# Substitutions in a minibinder against RsmD

The target is the bacterial 16S rRNA (guanine(966)-N(2))-methyltransferase RsmD.

Target sequence: MKIVAGHFRGRKLFVPKNNDIRPTSDKIRGAVFNMLQSRGVLDGAHVLDAFCGTGALGLEALSRGASSCVFMDKARDSLSLAQDNADMLGVEAAFLLRDATKLNIRTENIPAYNLVFLDPPYAKGLVFTTLQGLLDGDWIAPEGWIVCEAERAFTYSGIAGCEMDNEKTYGDTKITLIRLTNHA

Starting binder: DDDDDDDYITASIRFKDKGGNKKYEIKIKSPEDPDELFAFLEALRALLKEKGFTPKSIFLEPEKKK

This is the structural model for those sequences.
């Protein structure tokens, strides 16, 4: 597993003890970020990697010009691994041992995120639960972008205030790009 | 009452001195709300940058019991 492009291109990331490094992960991450780059989303972005694992998604965003990233995971080992990867790269970030499905309403001293990655465990309904919670808590900035990684069978059925921009399937993985619509 | 004795959050911020040679870590135990502590640590990180330090990671464990 390695950073695909940007400032840290080619840097290898530390991985879990179960070394299921799958080449399709790097390929899918490359495709996701090409879509984001073509939409001008990455430069200056305030990113949330809500189920961060190794931190690969958030770290790729930082490599490609994001200004900041908050990494969340409820598993201590995963979050510590993401912190170790960020420290190896010399990046500034924040690592919150939190369940992204259970966030409170955002306080005004914490900026909202304009790019959010939702890569939860498959087939547990966590994409919709988390997205709805983020919207209810005002965690997503106006015109913010959400990238959902889910199982092939996942279907975005619509949530008020959000519109699907694009959807693509890569084997057993479906990527859905969602944009928060502008409201007065 | 009893929640205050058993419930706290821990957080840390890592940073380097101006020369980049020395590594520091500040560790905090707090009964504060996790979001308030995070906001405080982001403000501290900004202050460290302003004073010429090189701040790195914040790590926050909002639900830890001792």
């Amino acid at each position: 597993m390695k950073i695909v492009a940007g400032h840290f291109r080619g840097r290898k990331l530390f991985v879990p003890k179960n070394n299921d490094i799958r080449p399709t992960s790097d390929k899918i991450r490359g495709a996701v970020f090409n879509m984001l780059q073509s939409r001008g989303v990455l430069d200056g972005a305030h990113v949330l990697d809500a189920f961060c694992g190794t931190g690969a998604l958030g770290l790729e965003a930082l490599s490609r010009g994001a200004s900041s990233c908050v990494f969340m995971d409820k598993a201590r080992d995963s979050l510590s691994l993401a912190q170790d990867n960020a420290d190896m790269l010399g990046v500034e970030a924040a690592f919150l041992l939190r369940d992204a499905t259970k966030l409170n309403i955002r306080t005004e001293n914490i900026p909202a995120y304009n790019l959010v990655f939702l890569d939860p465990p498959y087939a547990k309904g966590l994409v919709f639960t988390t997205l709805q919670g983020l919207l209810d808590g005002d965690w997503i900035a106006p015109e913010g972008w959400i990238v959902c990684e889910a199982e092939r069978a996942f279907t975005y059925s619509g949530i008020a205030g959000c519109e699907m921009d694009n959807e693509k399937t890569y084997g057993d993985t479906k990527i859905t790009l969602i944009r928060l619509t502008n409201h007065a | 009452d009893d929640d205050d004795d058993d419930d706290y959050i821990t957080a840390s911020i890592r940073f380097k001195d101006k020369g980049g040679n020395k590594k520091y870590e500040i560790k905090i135990k707090s009964p504060e709300d996790p979001d308030e502590l995070f906001a405080f640590l982001e403000a501290l990180r900004a202050l460290l940058k302003e004073k010429g330090f090189t701040p790195k990671s914040i790590f926050l464990e909002p639900e830890k019991k001792k």

Every structure and binding effect described here is computed, not measured.

## I58→F, F59→H, L60→Y

In binder strand 3, I58 and L60 pair with the backbone of target A93, F95 and L97, while F59 rests on target L79, Q83 and F95. Under these substitutions, predicted binding is far worse than for the starting design, which remains the incumbent. No reliable bound structure emerges. The new rings at 58 and 60 may crowd the paired strands.

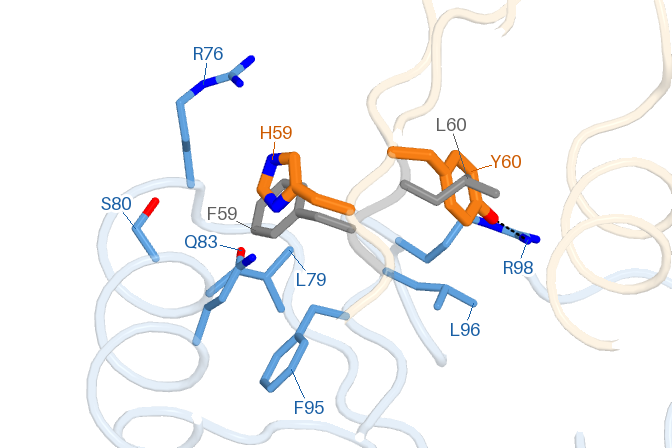
L60→Y and F59→H near target Q83, F95 and L96, with old side chains gray, new ones orange and target residues blue. The close-ups each come from a single predicted structure, whose polar contacts are dashed; the description keeps to bonds found in a majority of the models.

## K49→R, K56→R

K49 in binder helix 1 forms a salt bridge with target E92, and K56 in strand 3 hydrogen-bonds to the backbone of target G90. With both arginines in place, predicted binding is much stronger, and this mutant becomes the incumbent. R49 keeps the bridge, while R56 lies against G90 without the hydrogen bond. These small changes do not explain so large a gain.

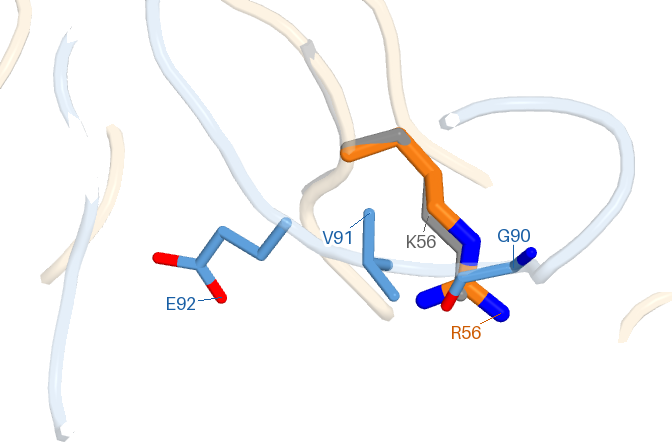
K56→R beside target G90, V91 and E92.

## D1→N, P34→M, F59→M

Binder D1 (loop) and P34 (helix 1) have no lasting contacts, while F59 meets target L79, Q83 and F95. The short version: likely better binding, and all three substitutions carry forward.

N1 stays free, M59 keeps the same partners, and M34 replaces binder P62 against target R98. Binder D35 now touches target W139, and binder K65 no longer sits near the similarly charged target R76. Added packing and reduced repulsion may both help.

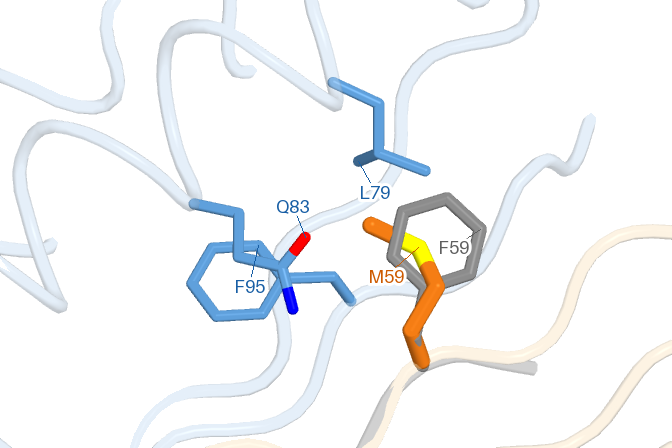
F59→M against target L79, Q83 and F95.

## R14→V, R45→S, P55→M

R14 in binder strand 1 pairs with target D87. R45 in helix 1 bridges to target E92 and bonds to the target A93 backbone, and P55 in strand 3 leans on E92. Under these substitutions, predicted binding is far worse, so the incumbent stays. The mutant cannot be placed with confidence, perhaps because serine lacks the reach and charge to hold E92.

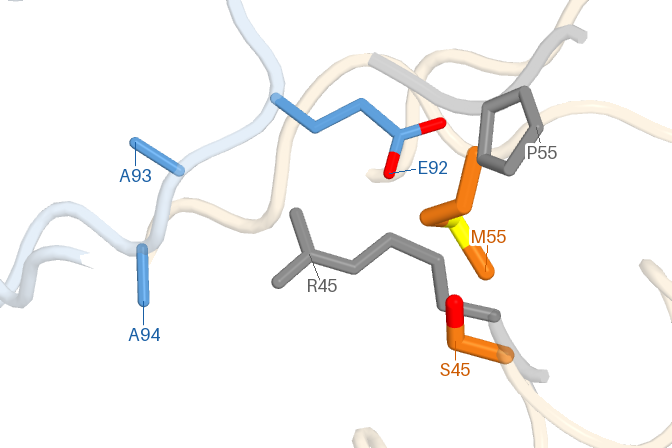
R45→S and P55→M near target E92, A93 and A94.

## D35→Q, L60→M, E63→M

D35 in binder helix 1 bridges to target R98 and touches target I110 and W139. In strand 3, L60 covers target L96, and E63 has no stable partner. With these substitutions in place, modelled binding is weaker than for the incumbent, which stays.

M60 keeps leucine's contacts and M63 makes none that last. Q35 gains hydrogen bonds to target I105 and T107, but these may not repay the lost salt bridge.

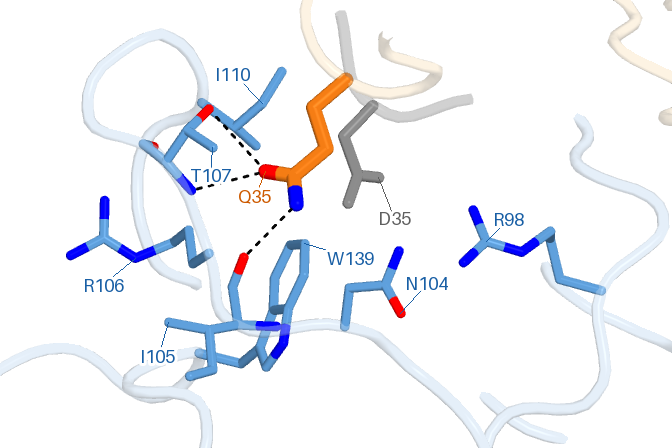
D35→Q among target R98, I105, T107 and W139.

## D35→Y, P55→A, M59→Y

Binder D35 pairs with target R98, P55 touches target E92, and M59 lies on target L79, Q83 and F95. The short version: likely far worse binding, and nothing is kept. There is no dependable complex to inspect, though replacing the acid beside R98 with a bulky ring is a plausible cost.

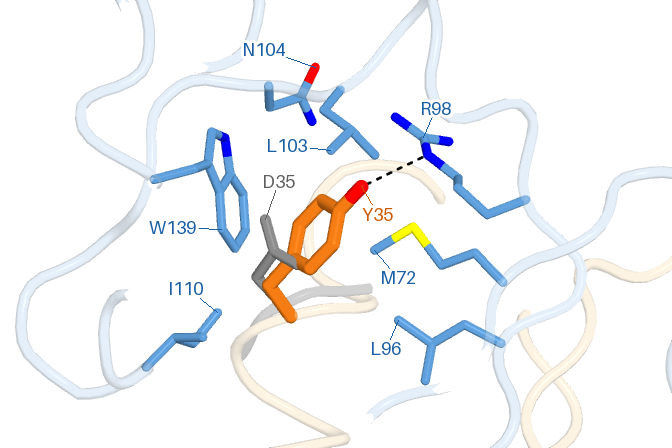
D35→Y near target R98, I110 and W139.

## M34→E, P62→I

Binder M34 rests on target R98, and P62 in strand 3 on target L97. Under this pair, predicted binding is far worse, and the incumbent stands.

Binder E34 and E63 gain salt bridges to target R98 and R76 respectively, but I62 only grazes L97 and binder D35 leaves target W139. Close packing may matter more here than extra charge pairs, which must compete with water.

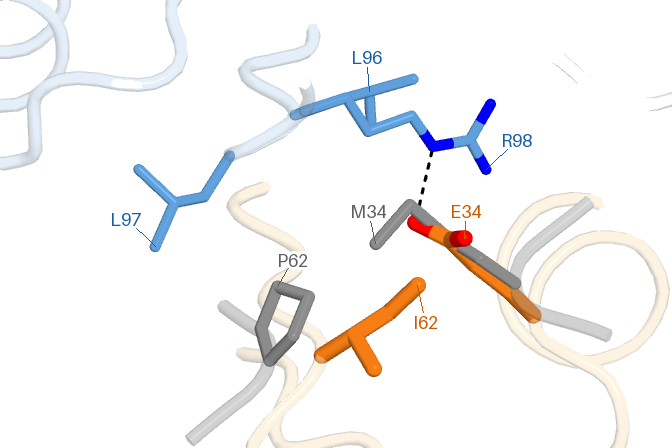
M34→E and P62→I beside target L96, L97 and R98.

## R14→H, M34→R, I58→T

Binder R14 bridges to target D87, M34 touches target R98, and I58 covers target A94 within the strand pairing. With these substitutions in place, computed binding is much weaker, and none is retained. No trustworthy arrangement is found. R34 may repel R98, and polar threonine may cover A94 poorly.

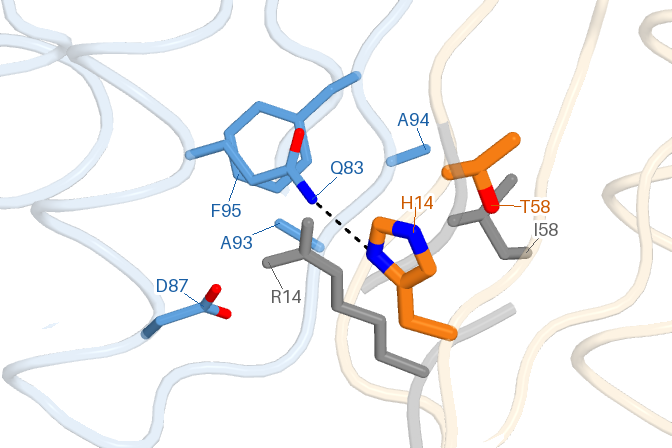
I58→T and R14→H near target D87, A94 and F95.

## M34→F, D35→N, L60→V

Binder M34 and D35 both meet target R98, while L60 sits on target L96. The short version: likely far worse binding, so the incumbent remains.

F34 touches L96 and R98, V60 keeps the strand contacts, and N35 hydrogen-bonds to R98 and the target I105 backbone. Losing the salt bridge at 35 is a possible cause, though this mutant does not isolate it.

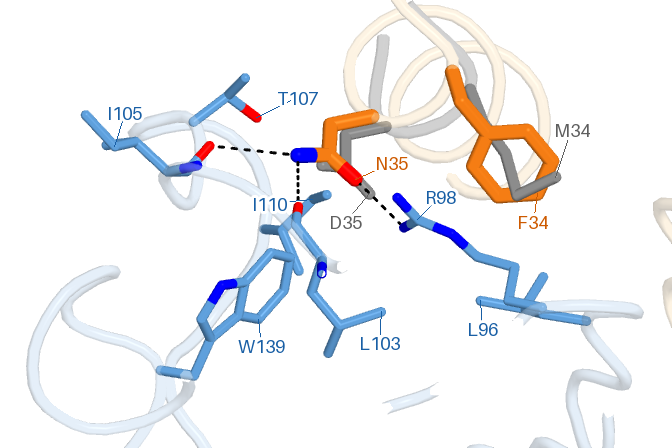
D35→N and M34→F among target L96, R98 and I105.

## R14→V, E63→Q

Binder R14 pairs with target D87, while E63 has no steady partner. Under these substitutions, predicted binding is essentially unaffected, and the incumbent is kept.

V14 loses contact and Q63 just brushes target R76. The target A93 backbone gains a hydrogen bond with binder R56 and loses one with binder R45. The D87 bridge appears dispensable.

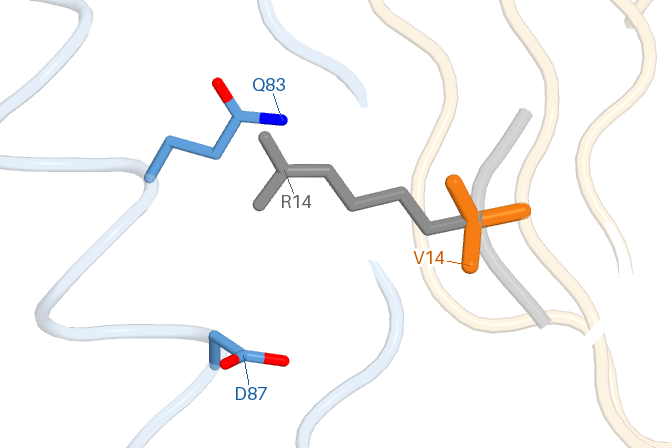
R14→V near target Q83 and D87.

## R45→Y, R56→S

Binder R45 holds target E92 and the A93 backbone, while R56 lies against target G90. With this pair in place, predicted binding is much weaker, and both are dropped. Y45 scarcely reaches E92. S56 makes a backbone hydrogen bond with A93, which apparently cannot replace the arginines' charge and packing.

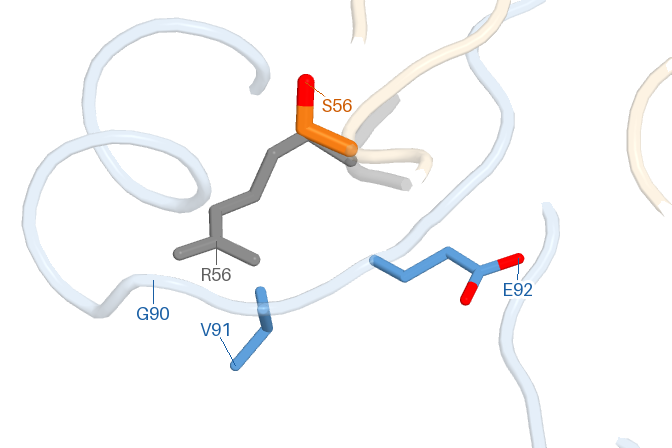
R56→S beside target G90, V91 and E92.

## R14→A, D35→L

Binder R14 and D35 form salt bridges with target D87 and R98 respectively. The short version: likely far worse binding, leaving the incumbent unchanged. The mutant's position on the target is uncertain. Since valine was tolerated at 14, losing the acid at 35 is the likelier cause.

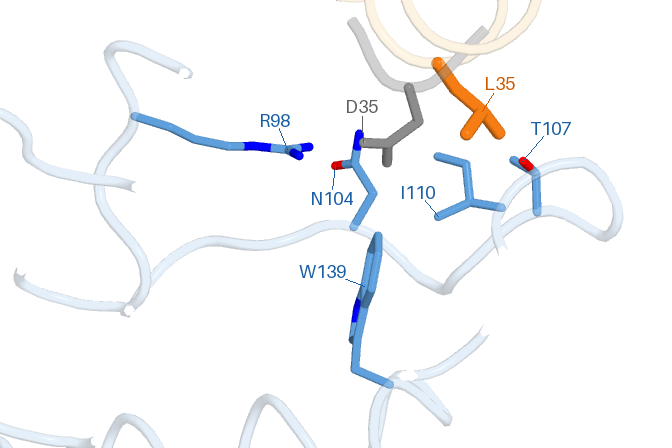
D35→L, overlaid on the incumbent's pose, near target R98, I110 and W139.

## M59→Y, E61→K

In binder strand 3, M59 touches target L79, Q83 and F95, while E61 bridges to target R76 and rests on target L97. Under these substitutions, modelled binding is worse, and neither is kept.

Y59 retains the same partners, but K61 brings a positive charge close to R76. Binder S57 also loses its hydrogen bond to Q83, and binder R56 leaves target G90. Repulsion and a disturbed strand may share the blame.

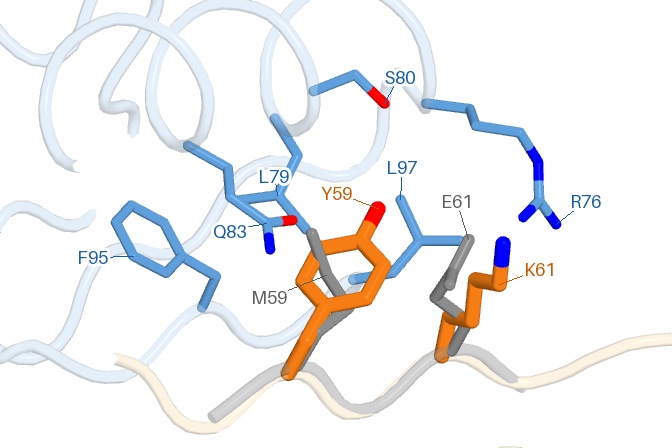
M59→Y and E61→K near target R76, Q83, F95 and L97.

## D3→N, R14→K, E61→I

Binder D3 is a loop residue without lasting contacts, R14 pairs with target D87, and E61 meets target R76 and L97. With these substitutions in place, predicted binding is stronger, and this mutant becomes the incumbent.

N3 stays free, K14 keeps the bridge and I61 sits on L97. Binder E63 takes over the R76 bridge, and binder R56 pairs with the target A93 backbone. The gain may come from giving L97 a hydrophobic neighbour while R76 keeps an acidic partner.

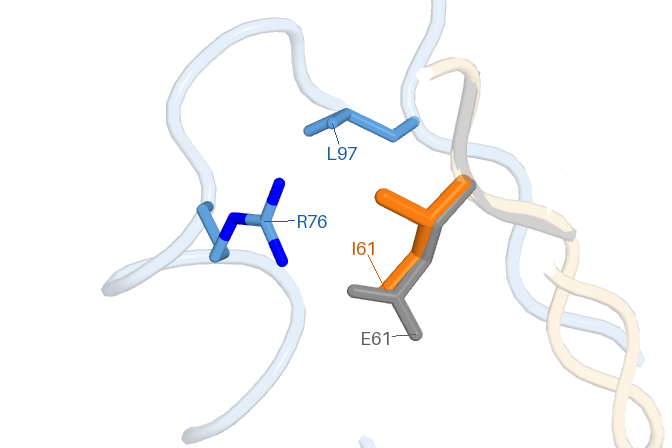
E61→I beside target R76 and L97.

## R45→L, M59→W

Binder R45 engages target E92 and A93, and M59 covers target L79, Q83 and F95. The short version: likely far worse binding, so the incumbent holds. No convincing complex results. Leucine cannot make arginine's polar contacts, and tryptophan may be too large for its site.

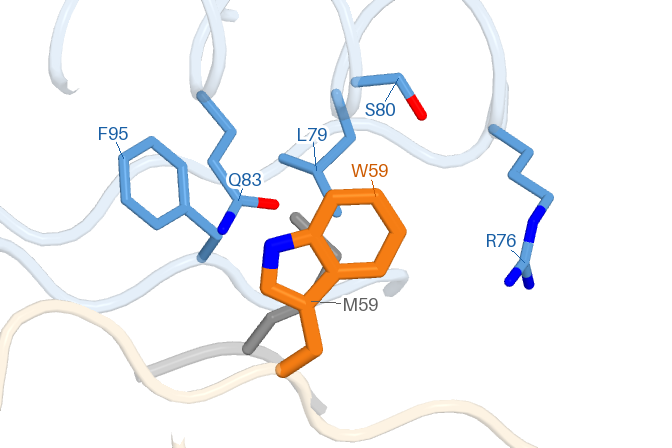
M59→W among target L79, Q83 and F95.

## D35→Q, E63→R

Binder D35 and E63 pair with target R98 and R76 respectively. Under these substitutions, predicted binding is worse, and both are discarded. Q35 again hydrogen-bonds to target I105 and T107, while R63 faces the like charge of R76. Leaving both target arginines without their acids probably explains the decline.

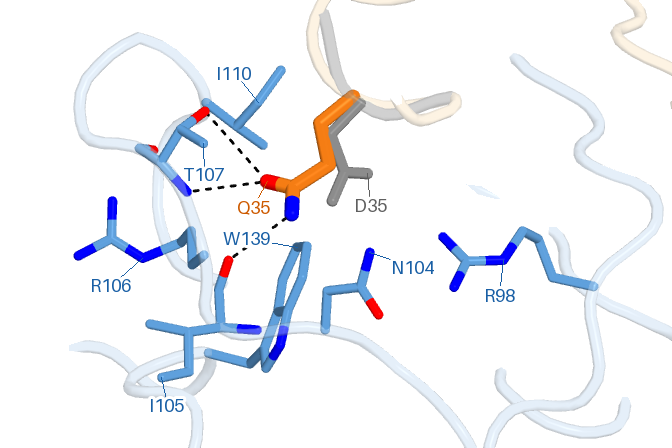
D35→Q near target R98, I105 and T107.

## D2→P, K14→R, K22→E

Binder D2 (loop) and K22 (strand 2) make no sustained contact, while K14 bridges to target D87. With these substitutions in place, expected binding is about the same as for the incumbent, which stays.

P2 and E22 remain free, and R14 only skims target Q83 and D87, again suggesting that this bridge matters little. Binder R45 loses its bond to target A93 and binder L60 its packing on target L96, at no evident net cost.

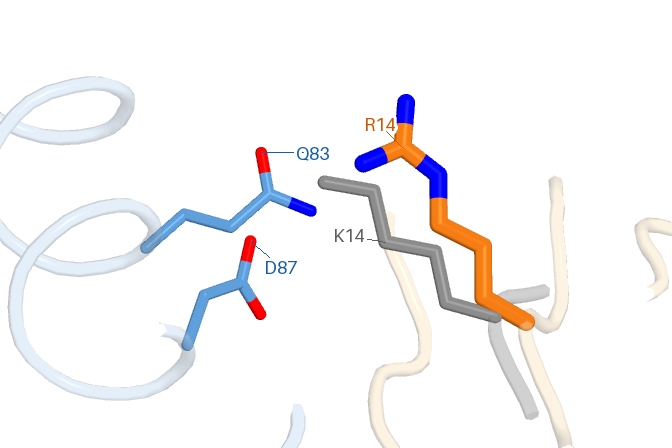
K14→R near target Q83 and D87.

## The resulting design and what the target favors

The best design carries D1→N, D3→N, R14→K, P34→M, K49→R, K56→R, F59→M and E61→I, and is predicted to bind far better than the start.

Final binder: NDNDDDDYITASIKFKDKGGNKKYEIKIKSPEDMDELFAFLEALRALLREKGFTPRSIMLIPEKKK

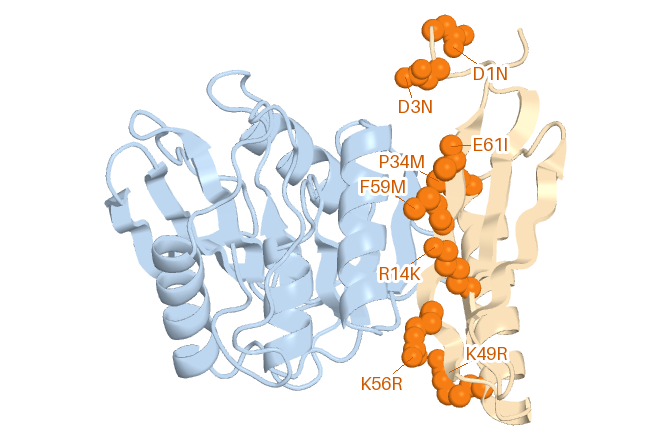
The final complex, with the target pale blue, the binder pale orange and side chains that differ from the start as orange spheres.

The predictions favor a binder strand that pairs its backbone with target A93, F95 and L97 and covers the nearby surface with moderately sized hydrophobic side chains. Binder I58 sits on target A94, M59 on target L79 and F95, L60 on target L96, and I61 and P62 on target L97. From the helix, F38 adds to this cover and M34 rests on target R98.

Around that core, they favor complementary charges: aspartate at binder 35 for target R98, arginines at 45 and 49 for target E92, and an acid at 61 or 63 for target R76. Arginine at 56 is favored together with that at 49, while position 14 is tolerant.

They disfavor removing the charge at binder 35 or 45, placing positive residues beside target R76 or R98, and adding bulky rings at 58 to 60. Because every mutant combines substitutions, each of these single-position preferences is an inference.